The starting design is a nanobody of 115 residues, set against a DUF1858 domain-containing protein from Carnobacteriaceae.

Target: MKEISLNDTVYDTVSKHPEVREVIVGLGFSPLRDDKMLQTAGRMMTLGKAAKQFGISYETIVTTMQNNGFQVKEKHL

Starting nanobody: EVQLVESGGGLVQAGESLRLSCAASGSIAWFLLVGWYRQPPGKQREGVAAIDINDDIKYAESVKGRFAISKANAKNTVYLQMNSLRPEDTAVYYCKVTYADDDYWGQGTQVTVSS

Folding the sequences together gives this model.
């Protein structure tokens, strides 16, 4: 099972694991489907900060990532 | 394509307050930068206040302590609270956003402060 960190930027996470892009778009981060958004906003926000800012719980992130073959490194946001 | 509509301008006396609003057609939570600029009569447009996607805020020195920028993500609206207004604050005030790598501007709202 692959691993991601909530402390990495969204851009770095998708760069390491391109398939994560559609997973996070499905979580509600639909603007990140746009390459320009990934390269701008995605470089400024960590996945953990984005989740907090958009009201997505730690449990929802972990469950979604696990269903898609990813372990989350952190135990909380 | 982002559309912005400013409101809340008007004529006030020195020392009074005004609150400007900027309603956006997109989700403001995804704007890289949201800000207020102003153009005083016969002068160049100048930055007043800005808030970035991480909620970090900057102000022009001339308005620090008197003006406050905020955003209400649920309303897709950015505000500029202007307190202790002075005649030199007279200007057309513009809302500006950066989305992706593009800048978008509103059409502006007039603020006039009489002594």

All structures and outcomes here are computed, not measured, so real binding may differ. Numbering runs sequentially along each chain, not by an antibody scheme.

In the binder's CDR1, Trp30 lies against the target's Phe29, Pro31, Leu32, Met37 and Phe54, while Ala29 touches target Phe54 and Leu32 meets target Thr40 and Met44. In CDR2, Ile53 rests on the target's Ala41, Met44 and Met45, and Asn54 hydrogen-bonds to the Met44 backbone. In CDR3, Tyr99 touches target Met37, and Asp101 forms a salt bridge with target Lys36. Each swap below changes the binder and is judged against the working design, the best so far.

Q: What do Trp30→Phe and Tyr99→Phe do to affinity?

A: Predicted affinity falls sharply. With no reliable pose, the new contacts are unknown. Phenylalanine may cover too little of Trp30's hydrophobic patch, though the hydroxyl lost at 99 could also matter.

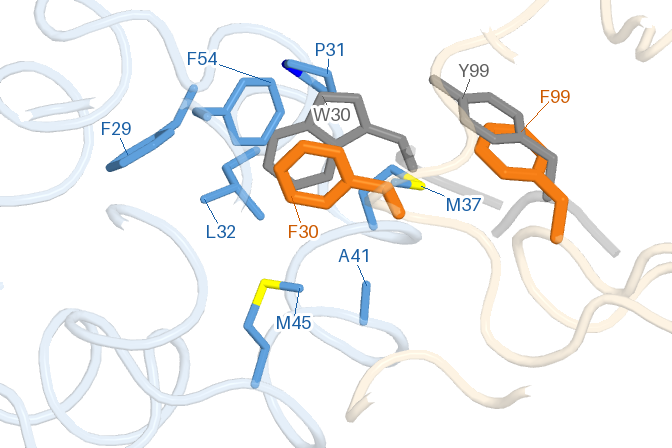
Trp30→Phe and Tyr99→Phe near target Phe29, Pro31, Met37 and Phe54, with old side chains gray, new ones orange and target residues blue. Here and below, any dashes link polar atoms that lie close in one sampled model; the description keeps to bonds found in a majority of the models.

Q: Do Trp30→Ser and Asn54→Thr damage binding?

A: They do; predicted binding suffers badly, and no dependable pose emerges. Small, polar serine seems a poor substitute for a broad ring, but the residue bonding to target Met44 changes too.

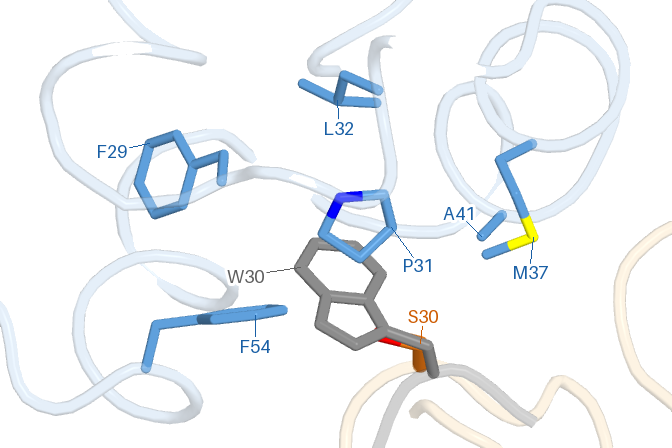
Trp30→Ser near target Phe29, Pro31, Met37 and Phe54.

Q: Are Asp55→Thr and Asp101→Tyr positive, negative or null for affinity?

A: Positive, by prediction. Tyr101 trades the salt bridge for packing on the target's helical Lys36 and Thr40 and a hydrogen bond to Gln39. Thr55 only grazes target Gln53, where aspartate had no steady contact, and binder Asp52 now touches target Met44. The ring looks the likelier contributor, though this pair cannot settle that. Both swaps enter the working design.

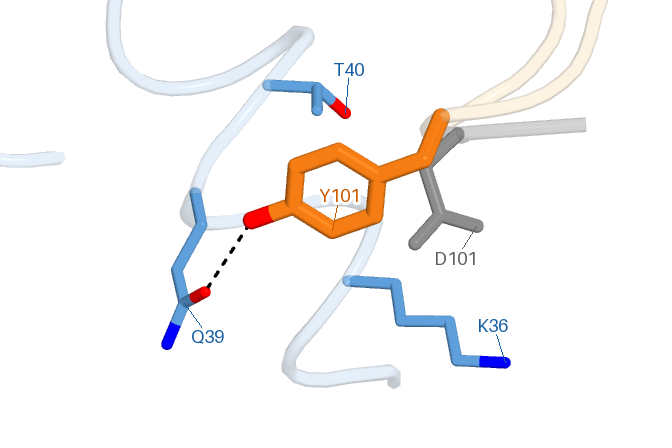
Asp101→Tyr beside target Lys36, Gln39 and Thr40.

Q: How does the design with Trp30→Tyr and Tyr99→Gln stack up against the working design?

A: Far behind it in predicted binding. Tyr30 keeps most of tryptophan's partners but loses target Leu32. Gln99 still meets target Met37, while binder Asp52 leaves Met44. A smaller ring and a more polar side chain may both suit this greasy surface less well.

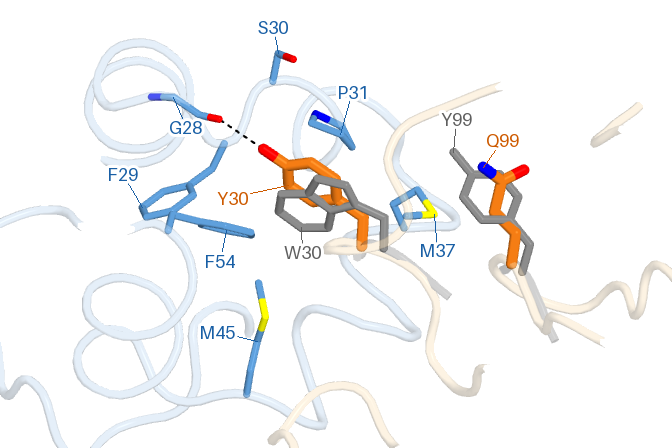
Trp30→Tyr and Tyr99→Gln near target Phe29, Pro31, Met37 and Phe54.

Q: In brief, what is the expected effect of Asn54→Leu with Tyr101→Asp?

A: They are expected to diminish binding. Leu54 packs on target Met44 but cannot make asparagine's hydrogen bond. Asp101 regains the Lys36 salt bridge while giving up target Gln39 and Thr40. Binder Trp30 gains target Ala41 and Ala50, and Asp52 loses Met44. Either swap could be responsible.

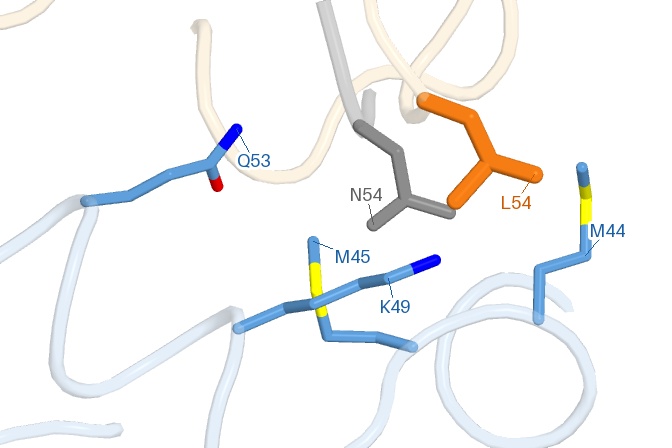
Asn54→Leu near target Met44, Met45, Lys49 and Gln53.

Q: What effect does Tyr101→His have on affinity?

A: Computed affinity decreases. Histidine keeps target Thr40 but loses the Lys36 packing and the Gln39 hydrogen bond, probably because it is shorter.

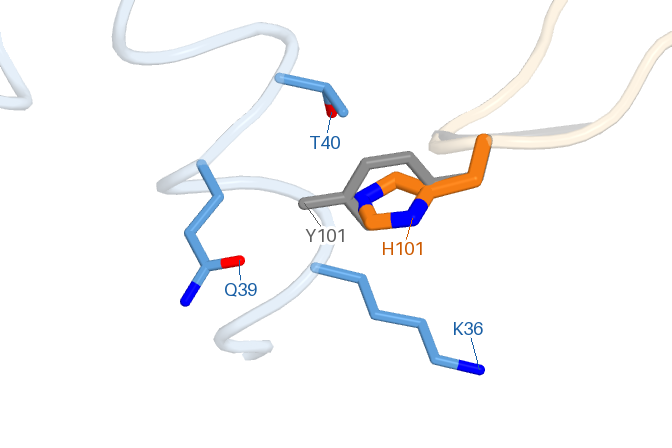
Tyr101→His beside target Lys36, Gln39 and Thr40.

Q: Does Tyr101→Trp harm binding?

A: It does; modelled binding suffers. Tryptophan touches target Lys36, Gln39 and Thr40, but the hydrogen bond disappears, as does binder Asp52's contact with Met44. Tyrosine's shape and hydroxyl seem to count for more than bulk.

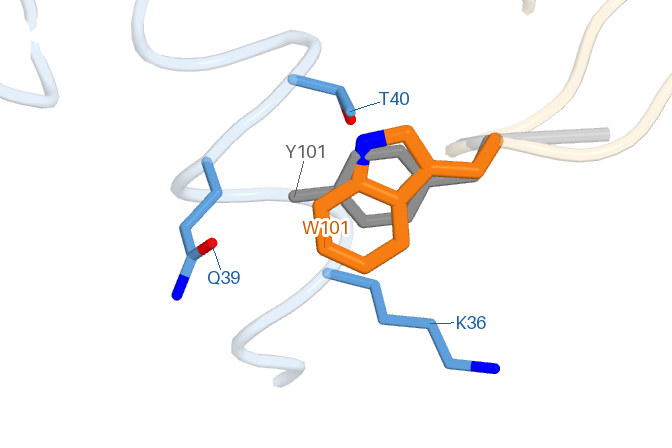
Tyr101→Trp beside target Lys36, Gln39 and Thr40.

Q: How do Asp52→Gly and Ile53→Gln rate for affinity?

A: Strongly negative, the prediction says, with no trustworthy pose. Glutamine puts a polar group where isoleucine met the target's nonpolar Ala41, Met44 and Met45. Glycine removes a side chain touching Met44 and may loosen CDR2. Their effects cannot be separated.

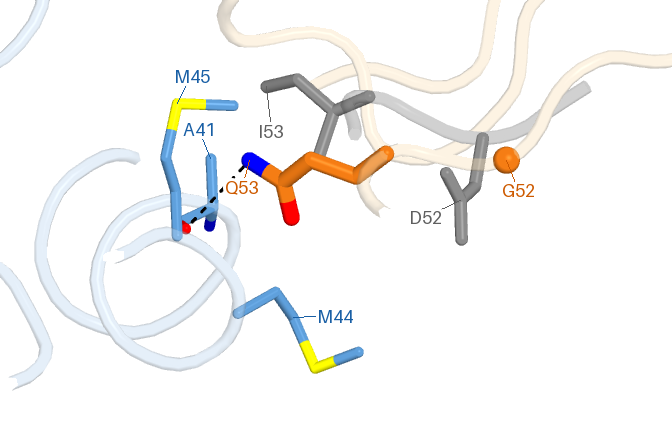
Ile53→Gln and Asp52→Gly near target Ala41, Met44 and Met45.

Q: Where does Asp52→Ile stand against the working design?

A: Far behind in predicted binding, and without a reliable pose. Isoleucine might seem a natural partner for target Met44, so that contact does not explain the result. Perhaps aspartate helps shape the loop.

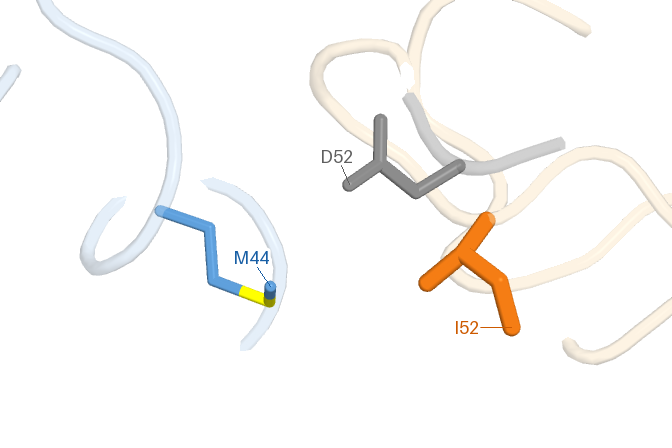
Asp52→Ile beside target Met44.

Q: What should we expect from Ala29→Ile with Tyr99→Ile?

A: They are expected to enhance binding. Ile29 adds target Gln53 to alanine's contact with Phe54, and Ile99 keeps target Met37. Binder Trp30 shifts from target Met37 and Phe54 toward Ala41 and Ala50. Binder Asn54 gains a hydrogen bond to target Lys49, and binder Leu32 leaves Met44. The two isoleucines may allow a snugger fit, though neither is tested alone. Both are carried forward.

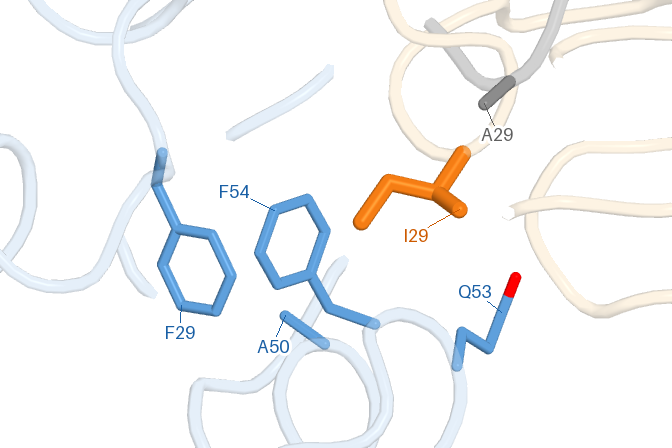
Ala29→Ile near target Phe29, Ala50, Gln53 and Phe54.

Q: How do Leu32→Thr and Tyr101→Ser affect affinity?

A: Predicted affinity drops steeply. Thr32 keeps target Ala41 but exchanges Thr40 for Met44, while Ser101 loses Lys36 and scarcely reaches Thr40. Binder Asn54 regains its bond to the Met44 backbone, but the two smaller side chains probably leave too much of the helix uncovered.

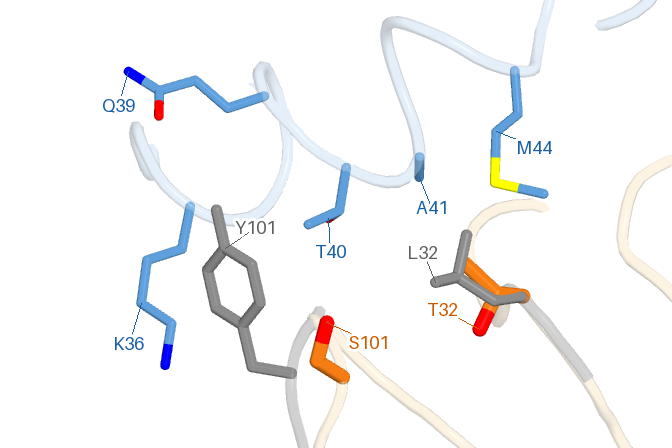
Leu32→Thr and Tyr101→Ser near target Lys36, Thr40, Ala41 and Met44.

Q: Is binding damaged by Ile29→Asn and Trp30→Asn?

A: It is; computed binding suffers severely, and the pose is uncertain. Two polar amides presumably cannot replace Ile29's packing on target Phe54 and Trp30's spread across the hydrophobic patch.

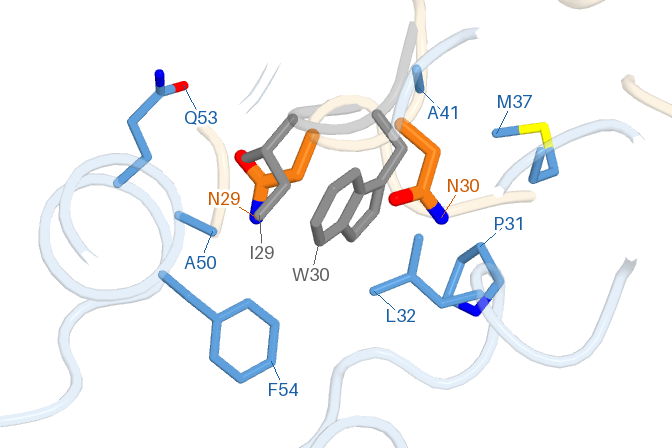
Trp30→Asn and Ile29→Asn, laid onto the earlier design's pose, near target Pro31, Leu32, Ala50 and Phe54.

Q: Is Trp30→Leu positive, negative or null?

A: Strongly negative for predicted affinity. Leucine keeps target Pro31 and Ala41 and reaches Phe54, but loses Phe29, Leu32, Met45 and Ala50. Binder Ile29 also loses both its partners, and a few new contacts nearby do not compensate. This lone swap suggests that the site needs tryptophan's breadth as well as its hydrophobicity.

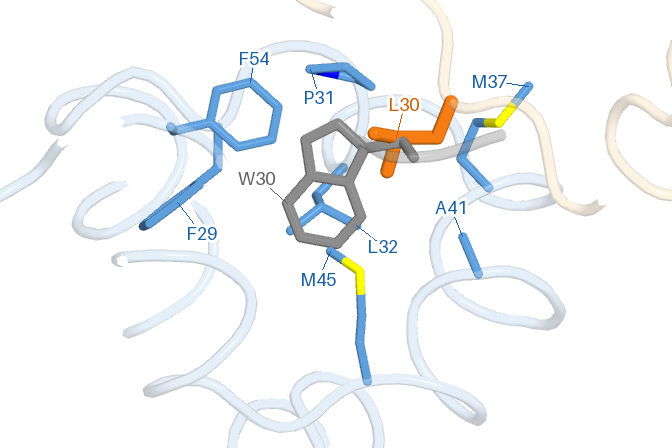
Trp30→Leu near target Phe29, Pro31, Leu32, Ala41, Met45 and Phe54.

Q: How does Asn54→Tyr compare with the working design?

A: Ahead of it in predicted binding. The hydrogen bond to target Lys49 gives way to packing on Met44. A ring against methionine is often favorable, and may be worth more than a polar bond that water competes for. Tyr54 joins the working design.

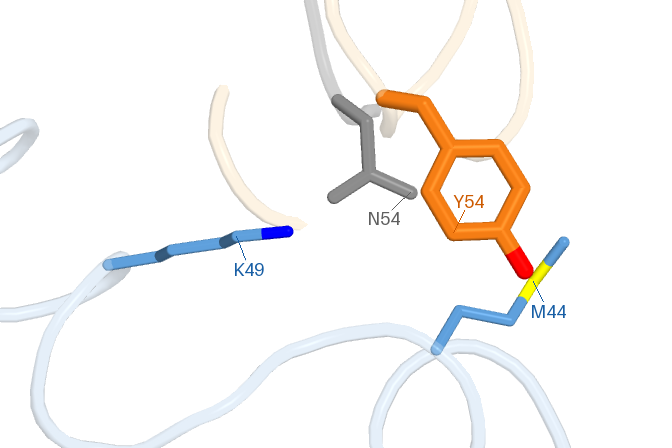
Asn54→Tyr beside target Met44 and Lys49.

Q: Briefly, what is Ile53→Val expected to do?

A: It is expected to diminish binding greatly, and no convincing pose is found. Valine is only one carbon smaller, which suggests that the fit against target Ala41, Met44 and Met45 is exacting.

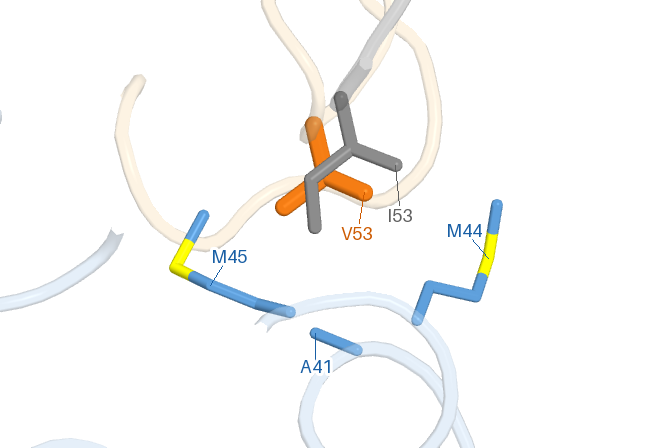
Ile53→Val near target Ala41, Met44 and Met45.

Q: What is the effect of Leu32→Ile and Ile53→Leu on affinity?

A: Modelled affinity decreases sharply. Ile32 moves from target Thr40 and Ala41 to Met44, and binder Trp30 also loses Ala41. Leu53 keeps isoleucine's partners and adds a backbone hydrogen bond to target Gln53. Size is unchanged, so branching probably matters at one or both positions.

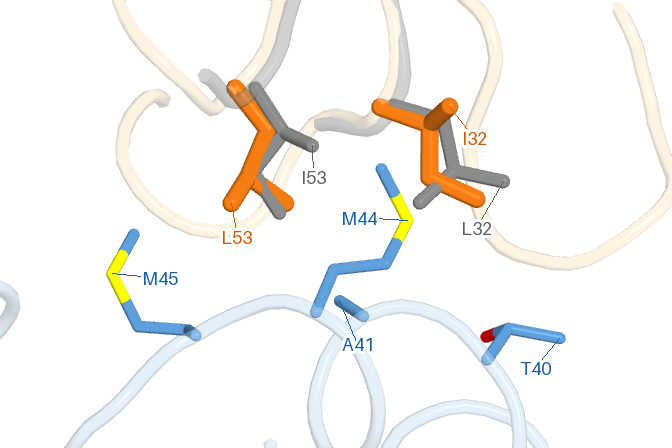
Ile53→Leu and Leu32→Ile near target Thr40, Ala41, Met44 and Met45.

The best design overall carries Ala29→Ile, Asn54→Tyr, Asp55→Thr, Tyr99→Ile and Asp101→Tyr. It is predicted to bind far better than the start, with a confidently modelled interface.

Final nanobody: EVQLVESGGGLVQAGESLRLSCAASGSIIWFLLVGWYRQPPGKQREGVAAIDIYTDIKYAESVKGRFAISKANAKNTVYLQMNSLRPEDTAVYYCKVTIAYDDYWGQGTQVTVSS

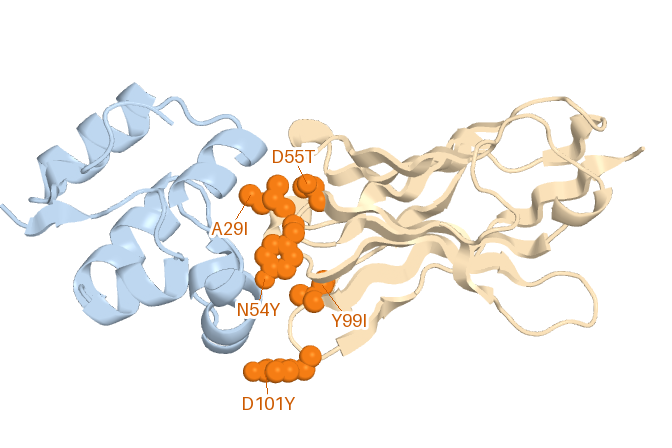
The final complex, with the target pale blue, the binder pale orange and side chains that differ from the start as orange spheres.

For this largely helical target surface, the predictions favor closely fitted hydrophobic side chains. Binder position 30 wants tryptophan, spanning the target's Val10, Phe29, Pro31, Leu32, Ala41, Met45 and Ala50. Position 53 wants isoleucine against target Ala41, Met44 and Met45, and position 32 fares best as leucine on Thr40 and Ala41.

Around these, tyrosine is favored at binder 54, on target Met44, and at 101, along Lys36 and Thr40, although the Gln39 hydrogen bond is not seen in the final model. Isoleucines at 29, by target Phe54, and 99, on Met37, are favored as a pair. The binder's framework Lys71 and Asn73 add hydrogen bonds to target Gln53.

The predictions argue against smaller or polar residues at binder 30 and 53, replacing Asp52, and giving up Tyr101 for a salt bridge or a different ring. Even swaps that look conservative can be costly here.